The target is the FAD assembly factor SdhE from Alphaproteobacteria, a protein that helps attach flavin to succinate dehydrogenase. The site is largely a helix near its N-terminus, with the flanking loops and a patch farther along the chain. A 94-residue minibinder meets it mainly through β-strands.

Target sequence: MSSLKETPEARRKRLLWRASHRGMREMDLLLGGFARTHLDRLTGSELDELEAIIGLPDRELMGWILGDHPVPQLQATATLKALLSFRP

Starting binder sequence: SAEAEATVVEADGNHLVIEVTLIDPDDEIASYDVFVLVEEDGKVTSAEAEGTESGEVEVELEVVPDVVTIYVELKDEDGDQAGELLRAVIELPQ

Structure prediction before any mutation:
């Protein structure tokens, strides 16, 4: 019943769903827009990075987007840098 | 410690009724989103629902599913994730 492996296609749909349902218009536009634009081209490790970003609170992401807080070195992945440079 | 459980309580062709049960001892959950995936032959289709309390939600799929994967994301008052994402794989009766 449980433990069936999630396929890459199902994973991408789930990540797009989560990125697009933030409850904050600015995050829906930026994170949802980034996911819609990039998900099909991301590899497994890049998808892992995006999934970690999607799991972060909107407060933390907005702080980085607005430049209110520096990105901690351990969280400064190429995927996060691409997100922060994304213009929808 | 916010958690959810989900079961399919009715399946009528492409129409599903899903019972969502919230386990919320600290009263952290303000709302939840439901995402239903069906994967057949490498194609993935989906449907969405939402709610605020334990109860039934309904979805309409583009296909009549044999197996569905149900995700439930719990959200606090700020809209941030409360607890872990629920994932349930449910086989439906024929």
């Amino acid at each position: 019943m449980s433990s069936l492996k999630e396929t890459p296609e199902a994973r991408r749909k789930r990540l797009l769903w989560r990125a697009s349902h933030r409850g904050m218009r600015e995050m829906d536009l930026l994170l949802g827009g980034f996911a819609r634009t990039h998900l099909d081209r991301l590899t497994g490790s890049e998808l892992d990075e995006l999934e970690a970003i999607i799991g972060l609170p909107d407060r933390e992401l907005m702080g980085w987007i607005l430049g209110d807080h520096p990105v901690p070195q351990l969280q400064a992945t190429a995927t996060l840098k691409a997100l922060l440079s994304f213009r929808p | 410690s916010a958690e959810a459980e989900a079961t399919v309580v009715e399946a009528d062709g492409n129409h599903l009724v899903i019972e969502v049960t919230l386990i919320d001892p600290d009263d952290e959950i303000a709302s939840y989103d439901v995402f239903v995936l069906v994967e057949e032959d490498g194609k993935v289709t989906s449907a969405e629902a939402e709610g605020t309390e334990s109860g039934e939600v309904e979805v309409e799929l583009e296909v009549v599913p044999d197996v569905v994967t149900i995700y439930v994301e719990l959200k606090d008052e700020d809209g941030d994730q409360a607890g872990e994402l629920l994932r349930a794989v449910i086989e439906l009766p024929q």

All structures here are computed, and every verdict on binding derives from those models rather than from measurement. Substitutions are always in the binder. Each variant is built on and compared with the baseline, the best design so far.

## Glu39→Pro and Leu85→Ile

Glu39, on strand 3, hydrogen-bonds to target Thr7, while Leu85, in a loop, rests against target Trp17. Modelled with the target, the variant is seemingly a much weaker binder. No reliable pose emerges. Proline cannot supply the side-chain hydrogen bond and may distort the strand, though isoleucine could also contribute.

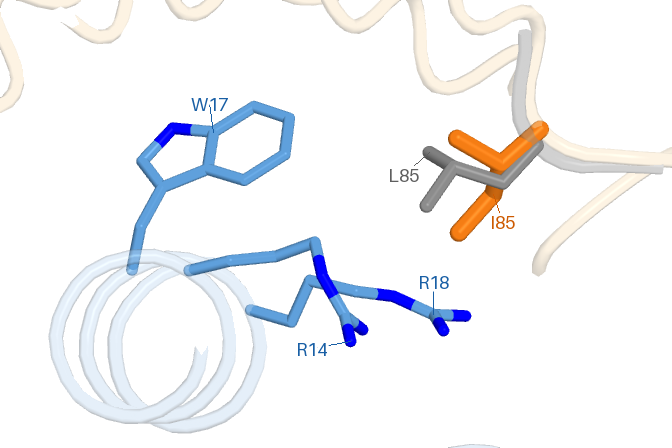
Leu85→Ile is overlaid on the earlier pose near Arg14, Trp17 and Arg18, with the old side chain gray, the new one orange and target residues blue. The close-ups each come from a single predicted structure, whose polar contacts are dashed; only those that persist from model to model count as bonds in the text.

## Glu48→Leu and Asp80→Lys

Glu48, on strand 4, touches target Trp17 and hydrogen-bonds to His21. Loop residue Asp80 meets target Pro57 and bonds to the backbone of Asp58, despite their like charges. The pair is predicted to hurt binding badly, leaving the pose uncertain. Lost hydrogen bonds may outweigh any relief from charge repulsion.

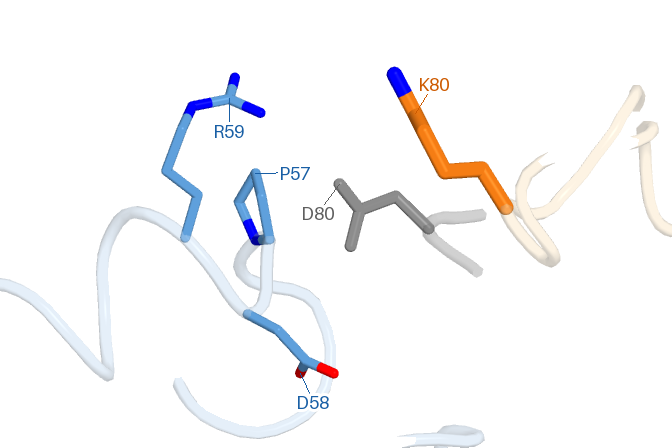
Asp80→Lys is shown beside target Pro57, Asp58 and Arg59.

## Glu39→Tyr and Glu73→Ala

Glu39 bonds to target Thr7, and Glu73, on strand 6, forms a salt bridge with target Arg18. Predicted affinity falls sharply from the baseline. The complex cannot be modelled with confidence, plausibly because both substitutions remove acids facing an arginine-rich helix.

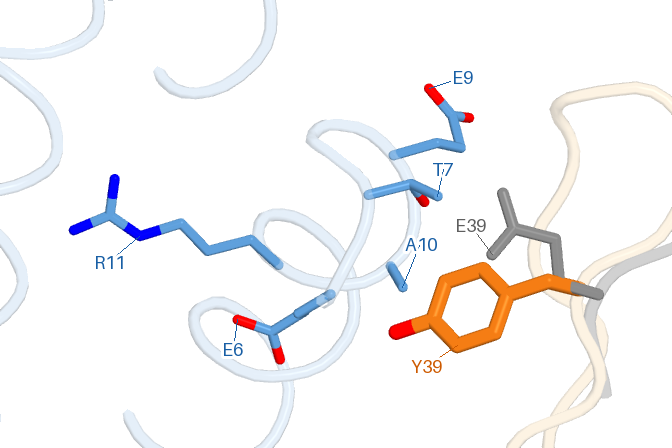
Glu39→Tyr is overlaid on the earlier pose near target Thr7, Glu9 and Ala10.

## Val44→Ala and Tyr71→Phe

Val44, on strand 4, lies against target Glu9, Ala10 and Lys13. Tyr71, on strand 6, contacts target Arg14 and Trp17 and hydrogen-bonds to Glu6. This variant is modelled as a weaker binder. Both new residues keep the packing partners, but phenylalanine has no hydroxyl for Glu6, a likely cost.

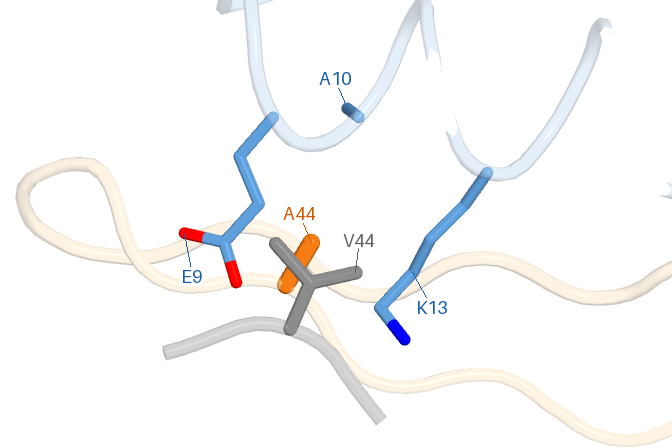
Val44→Ala is shown beside target Glu9, Ala10 and Lys13.

## Gly42→Asp and Arg87→Pro

Gly42, in a loop, grazes target Glu9, and Arg87, on strand 7, hydrogen-bonds to the backbone of target Leu4. These changes are expected to harm binding greatly, and no dependable pose results. Aspartate may repel Glu9, while proline gives up arginine's hydrogen-bond donors and suits strands poorly.

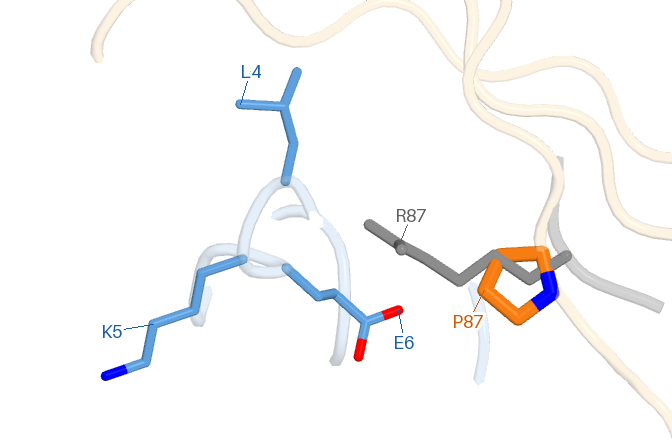
Arg87→Pro is overlaid on the earlier pose near target Leu4, Lys5 and Glu6.

## Gly42→Ala and Tyr71→Met

Gly42 sits just within reach of target Glu9, while Tyr71 spans target Glu6, Arg14 and Trp17. Computed affinity drops steeply. The binder's placement becomes uncertain. Methionine offers neither ring nor hydroxyl, and alanine may restrict a loop that needs glycine's flexibility.

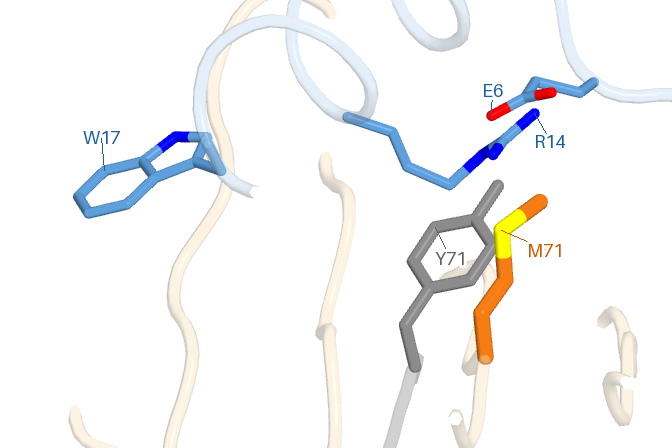
Tyr71→Met is shown with target Glu6, Arg14 and Trp17.

## Phe35→Trp and Tyr71→Gln

Phe35, on strand 3, lies against target Lys13 and Trp17, the latter also a partner of Tyr71. The model suggests a far weaker binder, with no trustworthy pose. Tryptophan may crowd the helix, and glutamine, although able to hydrogen-bond, lacks tyrosine's broad ring.

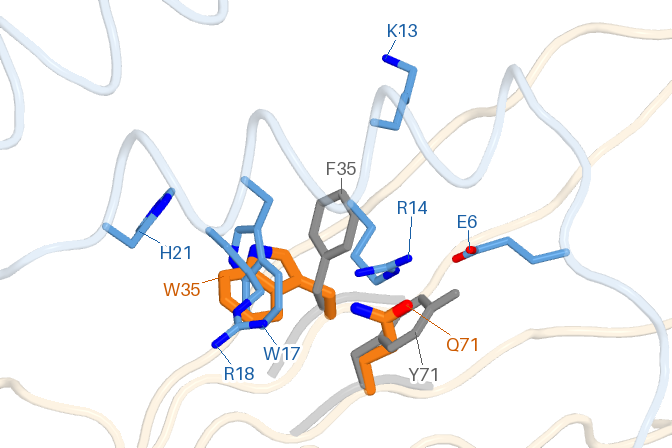
Tyr71→Gln and Phe35→Trp are overlaid on the earlier pose near target Glu6, Lys13, Arg14 and Trp17.

## Asp33→Ser and Val44→Ser

Asp33, on strand 3, touches target Trp17, and Val44 contacts target Glu9, Ala10 and Lys13. The pair is predicted to help binding, and this variant becomes the baseline.

Ser33 only brushes Trp17, but Ser44 hydrogen-bonds to Lys13. Elsewhere, binder Glu73, Leu85 and Arg87 gain contact with target Trp17, Arg14 and Glu6, respectively. Small polar side chains may let the surfaces settle closer, though neither serine can be credited alone.

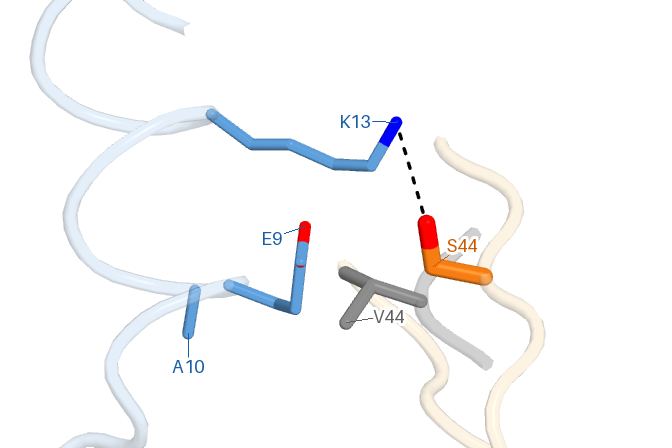
Val44→Ser is shown beside target Glu9, Ala10 and Lys13.

## Val67→Glu and Ala82→Val

Neither Val67, on strand 6, nor Ala82, in a loop, makes steady contact with the target. Predicted affinity decreases relative to the new baseline. The replacements make no steady contact either, so the interface does not explain the result.

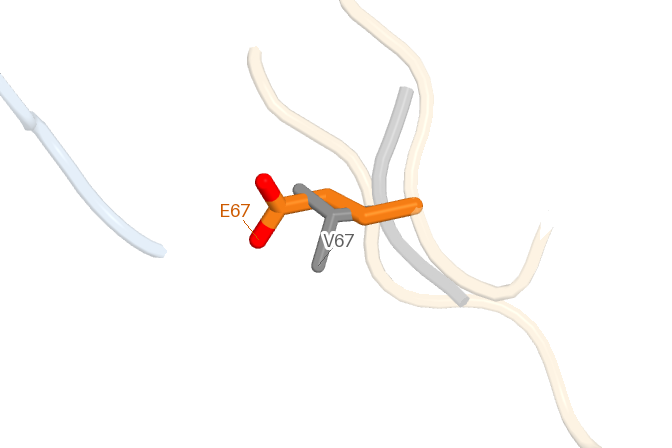
Val67→Glu is shown, with no target residue near enough to be drawn.

## Phe35→Met, Val67→Glu and Ala82→Val

The previous pair returns with a change at Phe35, which contacts target Lys13 and Trp17. This variant is modelled as a stronger binder, and all three substitutions enter the baseline.

Met35 keeps both partners, Glu67 grazes target Ser3, and Val82 stays clear. Binder Ser33 now hydrogen-bonds to Trp17, and Ser44 lies against target Glu9. Since the pair alone scores below the baseline, the gain points to Met35, whose flexible chain may fit the helix better than a rigid ring.

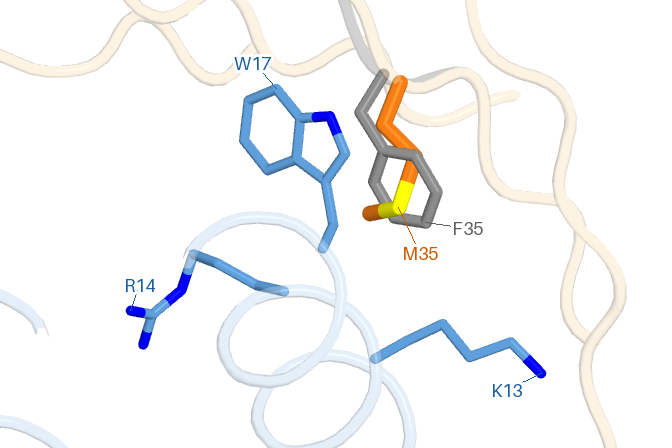
Phe35→Met is shown with target Lys13, Arg14 and Trp17.

## Glu39→Tyr, Ser44→Asp and Leu85→Ala

In this baseline, Glu39 bonds to target Thr7 and touches Ala10, Ser44 bonds to target Glu9 and Lys13, and Leu85 contacts target Arg14 and Trp17. The combination is expected to hurt binding severely, and no convincing pose is found. Tyrosine may crowd its site, aspartate may repel Glu9, and alanine removes hydrophobic surface.

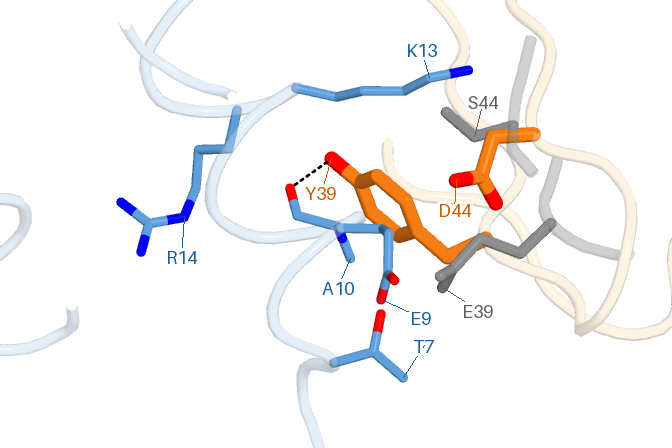
Glu39→Tyr and Ser44→Asp are shown near target Thr7, Glu9, Ala10 and Lys13.

## Tyr71→Trp and Arg87→Met

Tyr71 hydrogen-bonds to target Glu6 and contacts Arg14 and Trp17. Arg87 also touches Glu6 and bonds to the target's Leu4 backbone. Computed affinity decreases greatly.

Trp71 retains the packing but not the hydrogen bond, and Met87 has no lasting contact. Binder Ser44 also loses a hydrogen bond to target Lys13. A few new packing contacts apparently cannot replace these polar links.

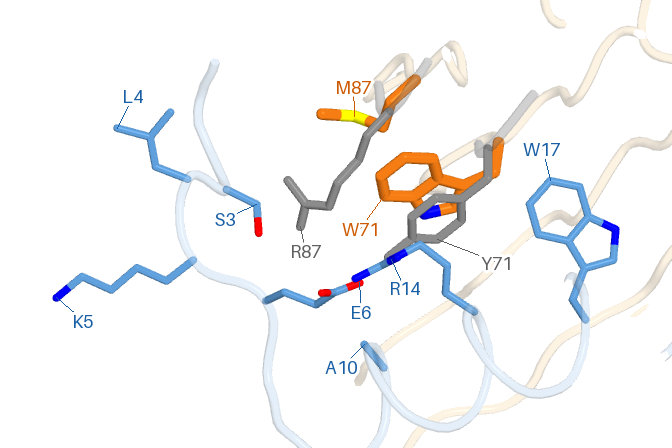
Tyr71→Trp and Arg87→Met are shown near target Leu4, Glu6, Arg14 and Trp17.

## Glu10→Ala and Leu37→Val

Binder Glu10, on strand 1, has no steady target contact, whereas Leu37, on strand 3, rests on target Ala10 and Lys13. The variant is predicted to bind far more weakly, and its pose is unresolved. Valine may be too short to reach the helix.

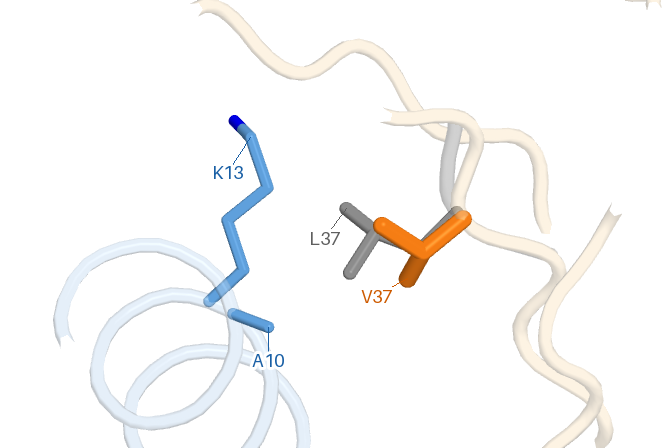
Leu37→Val is shown beside target Ala10 and Lys13.

## Glu39→Leu and Arg87→Leu

Glu39 and Arg87 hydrogen-bond to target Thr7 and the Leu4 backbone, respectively. In the model, the two leucines hurt binding substantially.

Leu39 lies against target Glu9 and Ala10, while Leu87 only skims Leu4 and Glu6. Both hydrogen bonds disappear, and binder Ser33 loses its hold on target Trp17. Nonpolar contact seems a poor replacement along this polar stretch.

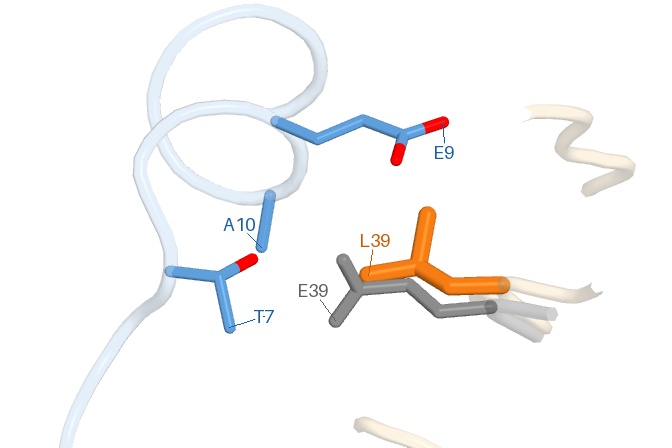
Glu39→Leu is shown beside target Thr7, Glu9 and Ala10.

## Leu37→Ala and Val72→Ile

Leu37 covers target Ala10 and Lys13, and Val72, on strand 6, has only marginal contact with target Trp17. Predicted affinity falls far below the baseline. No reliable pose remains. As with valine, shortening residue 37 probably leaves a gap, although Ile72 could disturb the binder's own packing.

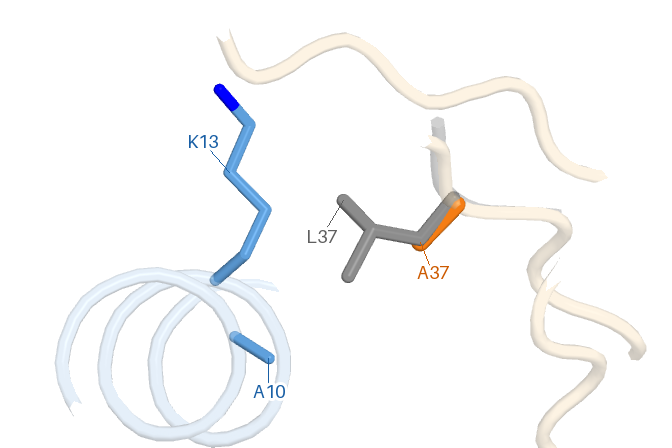
Leu37→Ala is overlaid on the earlier pose near target Ala10 and Lys13.

## Glu39→Lys and Val89→Ser

Glu39 bonds to target Thr7, while Val89, on strand 7, just reaches target Ser3. The modelled variant appears to be a much weaker binder and has no well-defined pose. Lysine's side chain cannot accept a hydrogen bond as glutamate's can, and serine may weaken the strand.

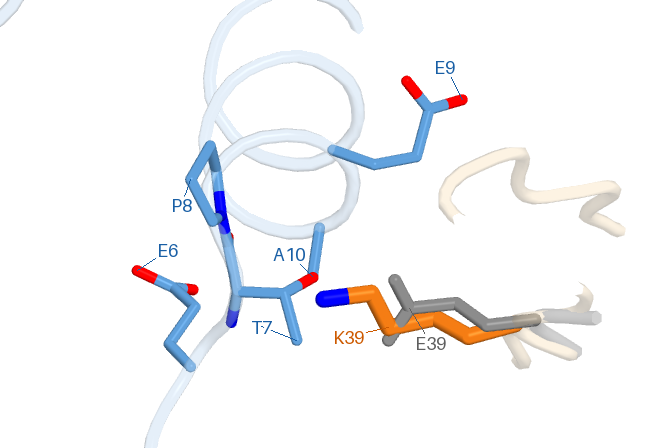
Glu39→Lys is overlaid on the earlier pose near target Glu6, Thr7 and Ala10.

## Glu39→Asp and Ser44→Glu

Glu39 contacts target Thr7 and Ala10, and Ser44 hydrogen-bonds to target Glu9 and Lys13. The pair is predicted to damage binding heavily.

Asp39 keeps the charge but makes no steady contact, suggesting that length matters. Glu44 loses serine's hydrogen bonds and presses against the like-charged Glu9. Binder Asp80 also approaches target Asp58, another possible repulsion.

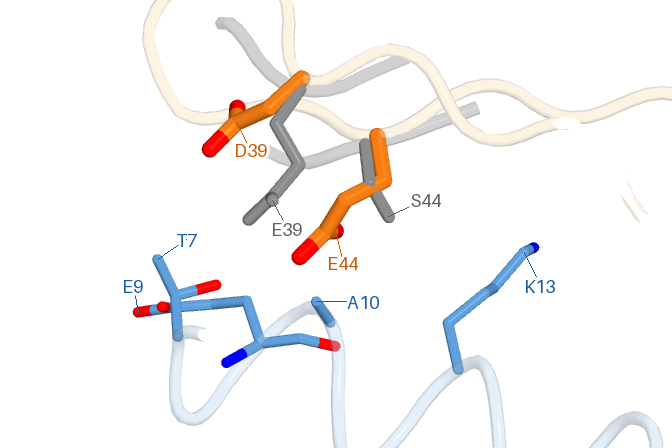
Ser44→Glu and Glu39→Asp are shown with target Thr7, Glu9, Ala10 and Lys13.

## Glu10→Ala and Glu48→Tyr

Binder Glu10 makes no steady contact, and Glu48 now touches only target Trp17. Computed affinity increases, so both substitutions join the baseline.

Tyr48 lies against target Trp17 and His21, binder Met35 gains contact with target Arg14, and the new alanine stays off the interface. An aromatic ring plausibly suits these two target rings, though its effect is not isolated. Leucine here, paired with Asp80→Lys, brought no such benefit.

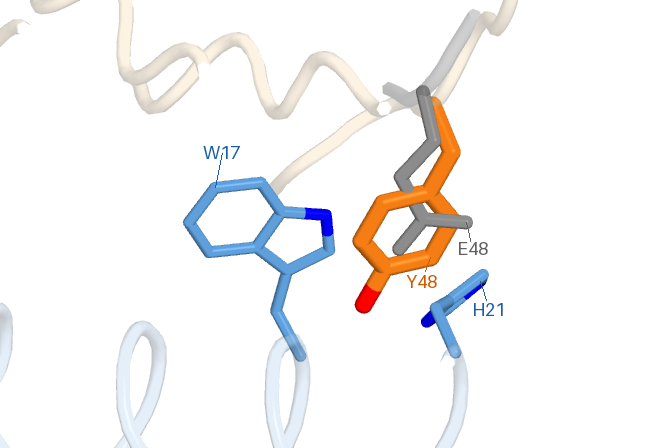
Glu48→Tyr is shown beside target Trp17 and His21.

## Leu37→Phe and Gly42→Ala

Leu37 rests on target Ala10 and Lys13, and Gly42 grazes target Glu9. The variant is modelled as a weaker binder than the baseline.

Phe37 keeps leucine's partners and adds Glu9, while Ala42 makes no steady contact. However, binder Glu39 shifts its packing from target Thr7 to Glu9, and Ser44 loses a backbone hydrogen bond to Lys13. The larger ring may displace its neighbours, or alanine may reshape the loop.

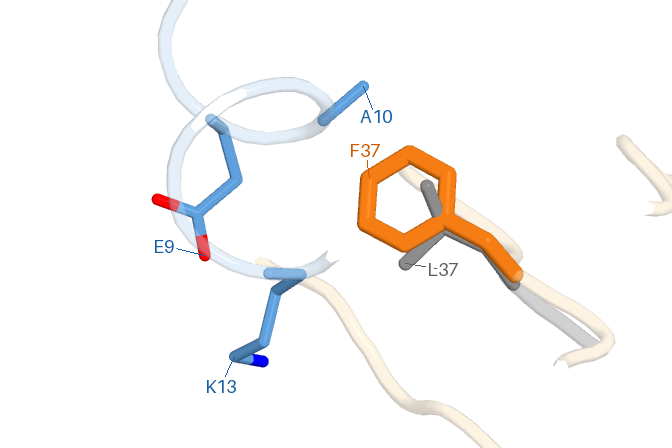
Leu37→Phe is shown beside target Glu9, Ala10 and Lys13.

## The resulting design

The best design carries Glu10→Ala, Asp33→Ser, Phe35→Met, Val44→Ser, Glu48→Tyr, Val67→Glu and Ala82→Val. It is predicted to bind far better than the starting design, with a confidently modelled interface.

Final binder sequence: SAEAEATVVAADGNHLVIEVTLIDPDDEIASYSVMVLVEEDGKSTSAYAEGTESGEVEVELEVVPDEVTIYVELKDEDGDQVGELLRAVIELPQ

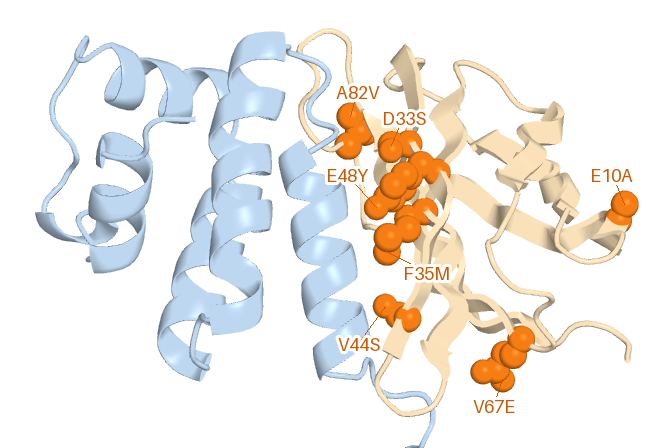
The final complex is shown with the target pale blue, the binder pale orange and the substituted side chains as orange spheres.

## What this target wants

The predictions favor surrounding target Trp17 with a small hydroxyl side chain at binder position 33, flexible methionine at 35, tyrosines at 48 and 71, and leucine at 85. Against target Ala10 and Lys13, they favor leucine at 37 over shorter or bulkier residues, with a small, neutral serine at 44 bonding to Glu9 and Lys13.

Polar links hold the edges. Binder Glu39 reaches target Thr7, the Tyr71 hydroxyl reaches Glu6, and Arg87 reaches the Leu4 backbone. Binder Glu73 and Gln81 engage target Arg18, Lys75 bonds to the His21 backbone, and Asp80 rests on Pro57.

Because substitutions were made in groups, most single-position preferences remain inferences. Even so, the models consistently disfavor variants that replace Glu39, Tyr71 or Arg87, put proline in a contacting strand, or bring an acid close to target Glu9.